The target is the toxin-antitoxin system antitoxin component domain protein from Atopobium deltae.

Target sequence: MKGVEMNEIKKRLGSYLLVNRKTKKEVAQCLGIAPSTLCNKLSGRSDFTLSEGAKLSRLFNCALDDLVDKAPTRN

Starting nanobody, numbered sequentially: EVQLAESGGGLVEPGGSLRLSCAASGRTISDLLMGWGRQAPGKQRELVATITDSGFTKYVDSVKGRFTISRDNAKNTVYLQMNSLKPEDTAVYYCNAIEVTSDSIRILSWGQGTQVTVSS

Computed backbone of the complex, before any changes:
Amino acid sequence: MKGVEMNEIKKRLGSYLLVNRKTKKEVAQCLGIAPSTLCNKLSGRSDFTLSEGAKLSRLFNCALDDLVDKAPTRN
Amino acid sequence: EVQLAESGGGLVEPGGSLRLSCAASGRTISDLLMGWGRQAPGKQRELVATITDSGFTKYVDSVKGRFTISRDNAKNTVYLQMNSLKPEDTAVYYCNAIEVTSDSIRILSWGQGTQVTVSS
Repeated sequence: MKGVEMNEIKKRLGSYLLVNRKTKKEVAQCLGIAPSTLCNKLSGRSDFTLSEGAKLSRLFNCALDDLVDKAPTRN
Repeated sequence: EVQLAESGGGLVEPGGSLRLSCAASGRTISDLLMGWGRQAPGKQRELVATITDSGFTKYVDSVKGRFTISRDNAKNTVYLQMNSLKPEDTAVYYCNAIEVTSDSIRILSWGQGTQVTVSS
């Protein structure tokens, strides 16, 4: 379940990075997290916050629901 | 290993349209991020459009509204519909297959390319 949503997030991130010639470090800065923290979240070792999901949806120009199914909150 | 073959390029007048095709073999593309890039004379290759396996598309600003990337996983093929072509779109266009992991983004393959020339 999370692997499916995380796979879509990874692919949309890859598309964003390649098309806009950006780096994971720049996206991590946009989210307000360290690059290693972004890597942990992309691998599923930790969850994205609602705020981080909202920022990603703006970067991808998509609805938040497209990225997360029951986004991790209240933990 | 994925092998990619582009076709559909040619000479077209400004304002015209072309549809590029990219036939993939050796592997299905159904789980891959796919894209189209181009390289104009004297310039570096640039990716202009991508499409995820779920159908999410992204374009560079210079082609938004004019180019449409699509895929047909049953035919293992990716398309680029190019409308309202401008001389600035003149380039060799190539298809790419892209693997995305938590740690990396890898271009697995580029095609051989197909020439698109837009001139009056």

All structures and binding effects here come from computation, not measurement.

## Mutant 1: S102A+I105V

In the binder's CDR3, Ser102 rests against target Leu42 and Ser43 and makes a backbone hydrogen bond to Lys24. Binder Ile105 covers target Gly14, Leu17 and Leu18.

The S102A+I105V variant is predicted to bind more tightly than the starting design and becomes the parent sequence. Ala102 keeps serine's contacts, suggesting the hydroxyl is dispensable, while Val105 gives up target Leu17. Some contacts elsewhere disappear too, leaving the gain unexplained.

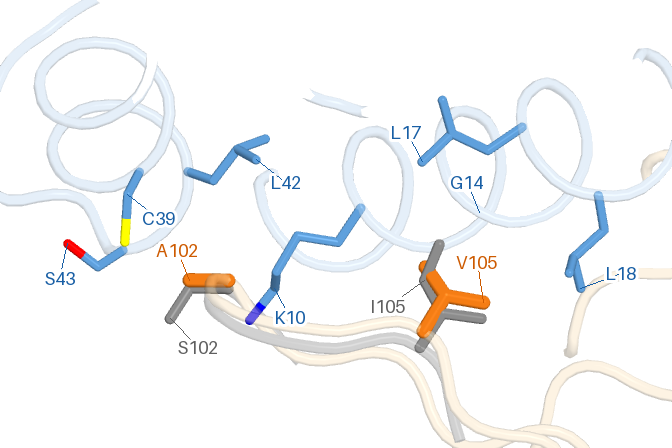
S102A+I105V, with old side chains gray, new ones orange, and target residues including Leu18, Leu42 and Ser43 blue. These views use one predicted model apiece and draw its polar contacts as dashes; the text counts only contacts that most of the models share.

## Mutant 2: K58M+R106E

Binder Lys58, in CDR2, lies against target Tyr16 and Val19; Arg106, in CDR3, has no lasting contact.

Under K58M+R106E, predicted affinity moves upward, and both changes are kept. Met58 additionally reaches target Ser15 and Phe60, while Glu106 stays unengaged. Methionine probably suits this largely hydrophobic patch better than charged lysine, though its effect is not isolated.

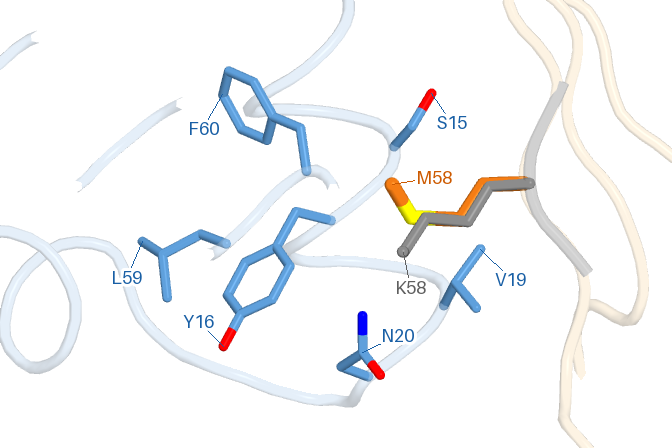
K58M beside target Ser15, Tyr16, Val19 and Phe60.

## Mutant 3: L32D+T52Y

Leu32 in the binder's CDR1 grazes target Lys11, and Thr52 in CDR2 sits against the same lysine.

The modelled effect of L32D+T52Y on the binder's hold: much looser. Asp32 finds no partner. Tyr52 contacts target Glu8, Lys11 and Arg12, hydrogen-bonding to Glu8, but binder Asp31 and Ser54 lose their hydrogen bonds. The bulky ring may displace its neighbours.

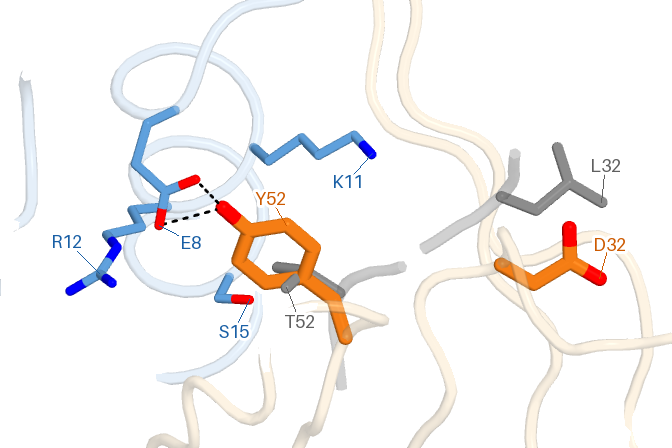
L32D+T52Y near target Glu8, Lys11 and Arg12.

## Mutant 4: T50Q+D103Y

Binder Thr50, in CDR2, hydrogen-bonds to target Ser15, and Asp103, in CDR3, has a backbone hydrogen bond to target Lys24.

It would seem that T50Q+D103Y leaves predicted affinity far lower. Both bonds survive and Gln50 reaches target Val19, but binder Asp31, Met58 and Val100 each lose an interaction. Glutamine may be too long to lie comfortably against the target helix.

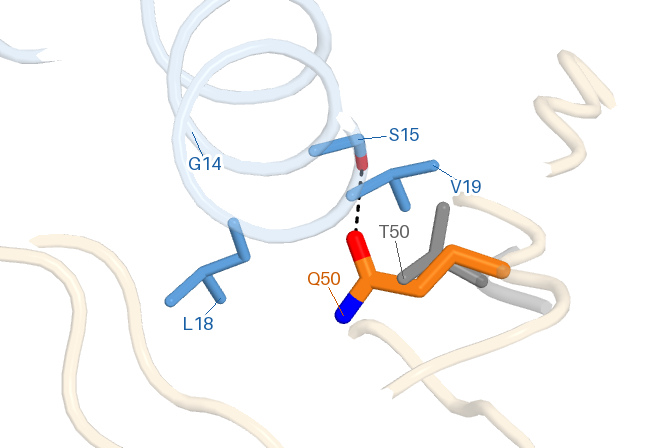
T50Q facing target Ser15, Leu18 and Val19.

## Mutant 5: D53G+M58S

In CDR2, Asp53 forms a salt bridge with target Lys11, close to the like-charged Glu8. Binder Met58 covers the patch around target Tyr16 and Phe60.

The D53G+M58S variant is expected to bind less tightly than the parent sequence. Gly53 loses the bridge, and Ser58 offers only a hydrogen bond to target Ser15. Lost charge pairing, lost hydrophobic burial or both could be responsible.

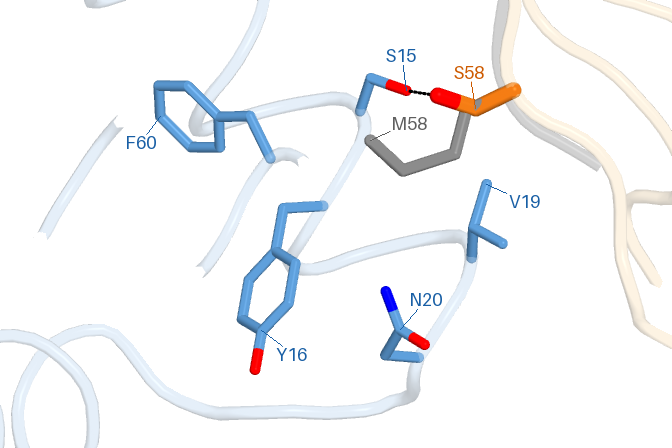
M58S beside target Ser15, Tyr16 and Phe60.

## Mutant 6: L33I+F56L+I98V

These changes span all three binder loops: Leu33 meets target Gly14, Phe56 meets target Arg12 and Phe60, and Ile98 meets target Leu18.

Under L33I+F56L+I98V, computed affinity falls sharply. No reliable binding arrangement emerges, so contacts cannot identify the cause. Keeping side chains hydrophobic is apparently no guarantee of keeping the fit.

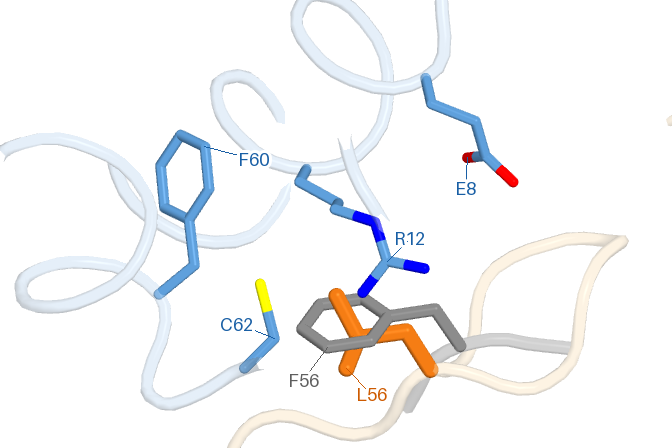
F56L near target Arg12 and Phe60.

## Mutant 7: T52W+I98V

Binder Thr52 leans on target Lys11, while Ile98 in CDR3 touches target Leu18.

With T52W+I98V, the predicted hold is far looser, and the binder cannot be placed with confidence. Tryptophan may crowd position 52, as tyrosine seemed to, although neither ring is tested alone.

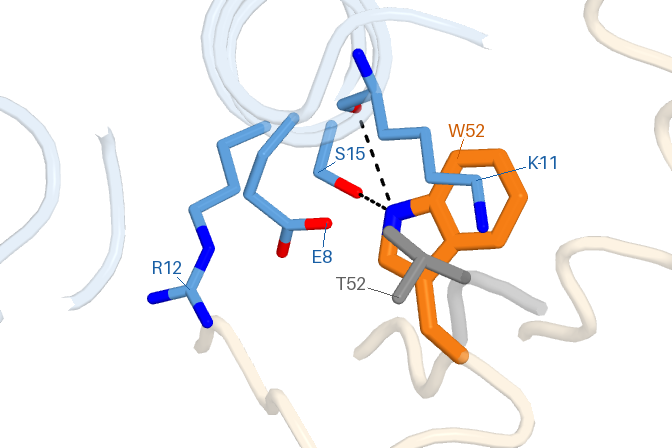
T52W near target Glu8, Lys11 and Arg12.

## Mutant 8: D31E+L33M

In CDR1, Asp31 makes a backbone hydrogen bond to target Lys11, and binder Leu33 lies over target Gly14.

D31E+L33M appears to leave modelled affinity lower. Glu31 loses the bond, and Met33 only brushes target Lys11 and Ser15. Since the lost bond involves backbone, the longer side chains may shift the loop itself.

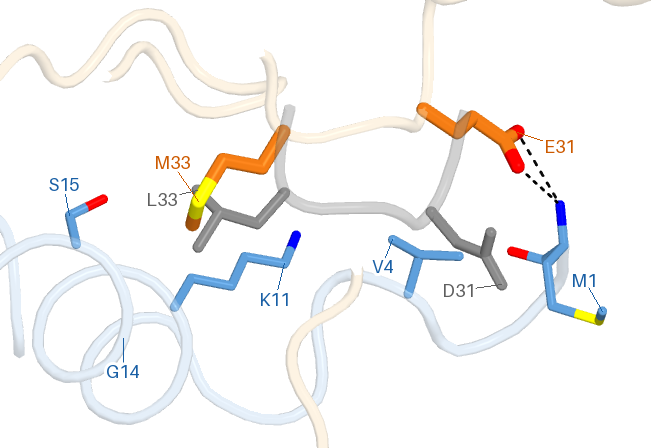
D31E+L33M beside target Lys11, Gly14 and Ser15.

## Mutant 9: A102M+D103L+V105T

Binder Ala102 and Asp103 both make backbone hydrogen bonds to target Lys24, with the alanine also touching target Leu42 and Ser43. Binder Val105 covers target Gly14 and Leu18.

The A102M+D103L+V105T variant forms a weaker predicted complex than the parent sequence. Met102 loses target Leu42, Leu103 loses its hydrogen bond, and Thr105 loses target Gly14. CDR3 probably sits less snugly, with no single change clearly responsible.

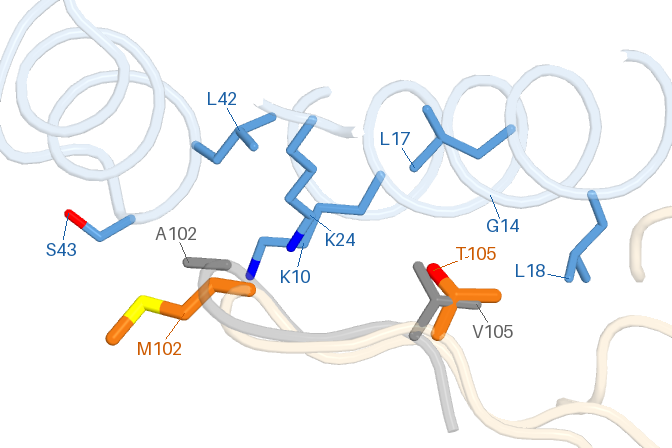
A102M+V105T near target Gly14, Leu18, Lys24 and Leu42.

## Mutant 10: T52S+F56L

Both changes shrink CDR2 side chains: Thr52, against target Lys11, and Phe56, against target Arg12 and Phe60.

Under T52S+F56L, expected affinity drops steeply, and no dependable pose is found. Threonine's methyl group may matter, or leucine may fit poorly at position 56, a change shared with mutant 6.

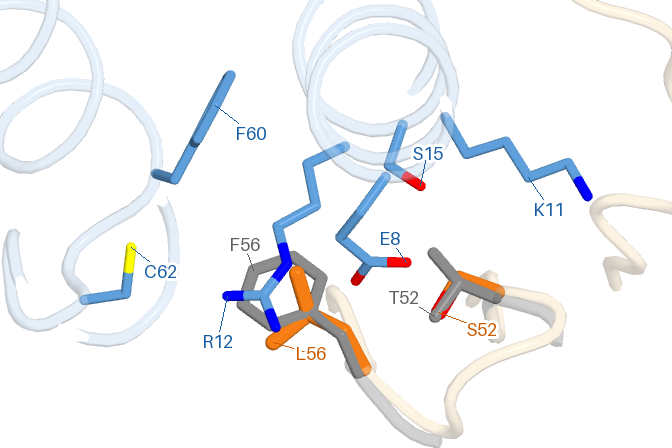
T52S+F56L laid onto the parent's pose, near target Lys11, Arg12 and Phe60.

## Mutant 11: T28S+F56G+D103E

Thr28, in CDR1, has no stable target contact. Binder Phe56 lies against target Arg12 and Phe60, and binder Asp103 has its backbone bond to target Lys24.

The predicted effect of T28S+F56G+D103E on the hold: tighter. All three enter the parent sequence. Ser28 remains unengaged and Gly56 only skims target Arg12, so the aromatic ring appears unnecessary. Glu103 keeps its bond and reaches target Cys39, while binder Thr52 gains a hydrogen bond to target Glu8. Glycine may let CDR2 settle in a way leucine does not, though Glu103 could also contribute.

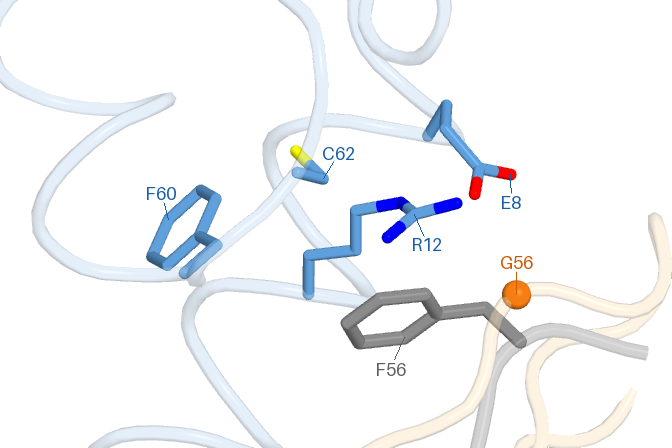
F56G near target Glu8, Arg12 and Phe60.

## Mutant 12: S54G+I98V

Ser54 in CDR2 hydrogen-bonds to target Glu8, and binder Ile98 contacts target Leu18.

It would seem that S54G+I98V leaves computed affinity higher, and both changes carry forward. Gly54 surrenders the bond, while Val98 still meets target Leu18. Binder Leu33 gains contact with target Gly14 and Ser15, and binder Thr52 with target Arg12, suggesting that smaller residues allow closer seating. I98V is thus tolerated here, which points toward its companion changes in mutants 6 and 7.

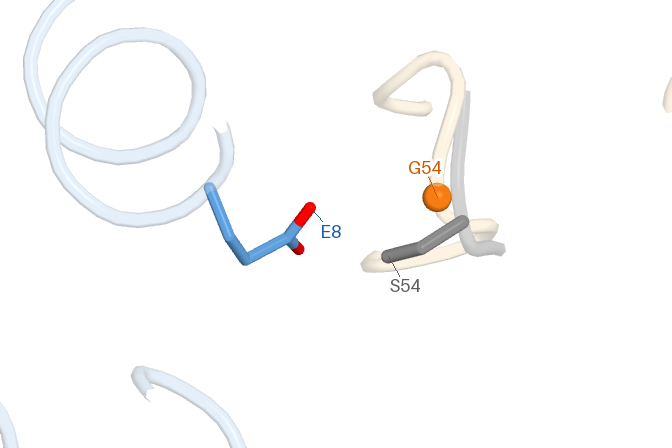
S54G beside target Glu8.

## Mutant 13: T50K+T101K

Binder Thr50 touches and hydrogen-bonds to target Ser15; Thr101, in CDR3, just reaches target Lys10.

The T50K+T101K variant is predicted to bind far less tightly than the parent sequence. With no trustworthy pose, reasons are tentative: lysine may be too long at position 50, like glutamine, and Lys101 may repel target Lys10.

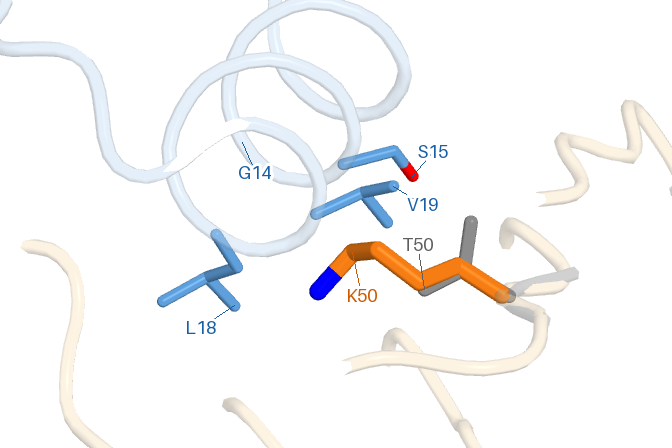
T50K laid onto the parent's pose, facing target Ser15 and Leu18.

## Mutant 14: D53S+V100Y

Binder Asp53 now hydrogen-bonds to target Asn7 as well as pairing with Lys11. Val100, in CDR3, nestles against target Lys10 and Lys11.

Under D53S+V100Y, modelled affinity moves far downward, and the binder's placement becomes uncertain. Serine cannot supply the salt bridge, and tyrosine may overfill the space that valine occupies.

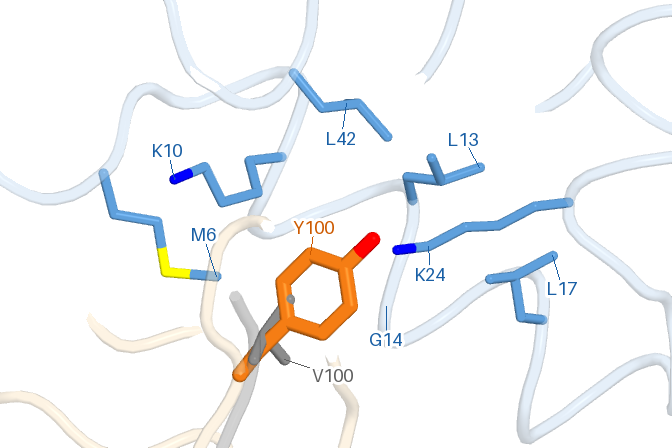
V100Y near target Lys10, Gly14 and Leu17.

## Mutant 15: G54Y+T101N

Binder Gly54 and Thr101 make only glancing contact with target Glu8 and Lys10, respectively.

With G54Y+T101N, the predicted hold is looser. Tyr54 reaches target Val4, and Asn101 lightly touches target Lys10 and Lys24. These contacts do not explain the loss, though CDR2 may miss glycine's flexibility.

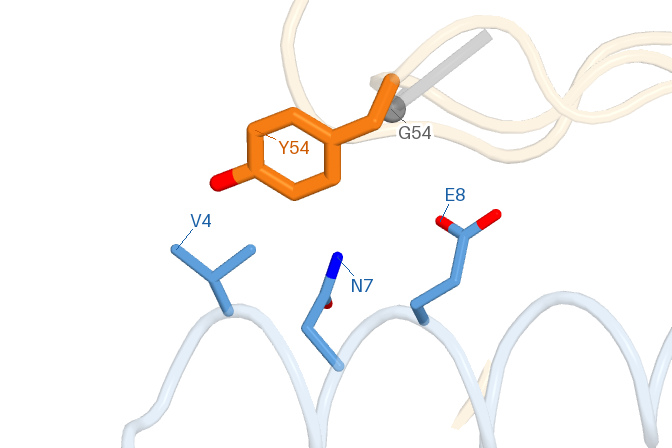
G54Y beside target Val4, Asn7 and Glu8.

## Mutant 16: D53E+A102K

Binder Asp53 engages target Asn7 and Lys11, while binder Ala102 sits against target Leu42 and Ser43 with a backbone bond to Lys24.

D53E+A102K appears to leave predicted affinity much lower, with no reliable pose to inspect. Glutamate keeps the charge but may misplace it, and lysine may be too large at position 102, as methionine may have been.

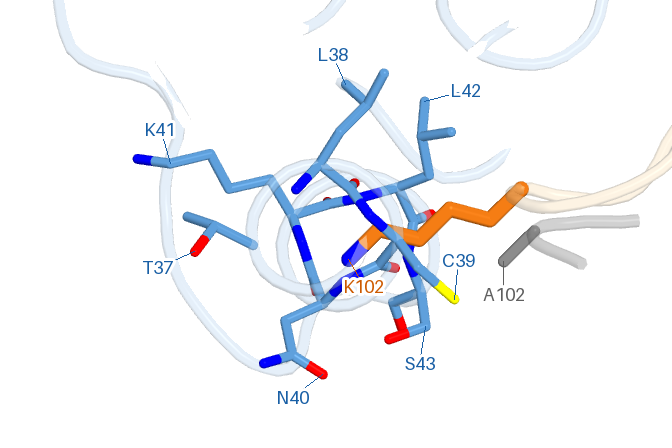
A102K laid onto the parent's pose, near target Cys39, Leu42 and Ser43.

## What the predictions favor

The best design is mutant 12, predicted to bind far better than the start. It carries T28S+S54G+F56G+K58M+I98V+S102A+D103E+I105V+R106E.

Final sequence: EVQLAESGGGLVEPGGSLRLSCAASGRSISDLLMGWGRQAPGKQRELVATITDGGGTMYVDSVKGRFTISRDNAKNTVYLQMNSLKPEDTAVYYCNAVEVTAESVEILSWGQGTQVTVSS

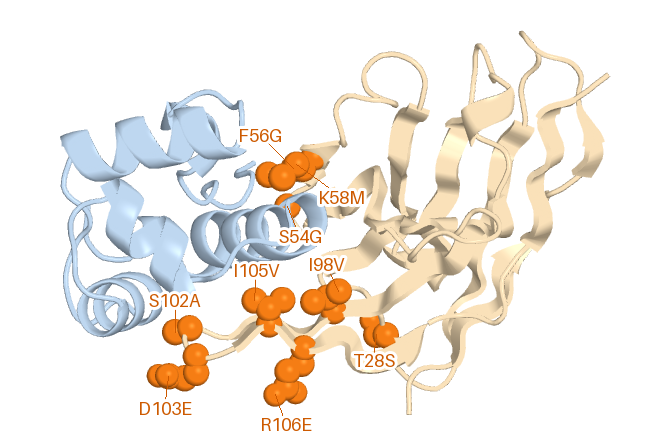
The final complex, with the target pale blue, the binder pale orange and side chains that differ from the start as orange spheres.

The predictions favor compact binder side chains along the target helix from Asn7 to Val19. At its charged end, binder Thr52 hydrogen-bonds to target Glu8, while binder Asp53 and Asp31 hold target Lys11 through a salt bridge and a backbone bond. Further along, binder Thr50 supplies a short polar partner for target Ser15.

Hydrophobic packing comes from binder Leu33, framework Leu47, Val98, Val100 and Val105, with Met58 spanning target Tyr16, Val19 and Phe60. In CDR3, small Ala102 and acidic Glu103 preserve the backbone bonds to target Lys24. The favored CDR2 has glycine at positions 54 and 56.

The predictions discourage long or bulky residues at binder positions 50, 52, 100 and 102, and replacing Asp53. Because every mutant combines changes, these preferences remain inferences about individual positions.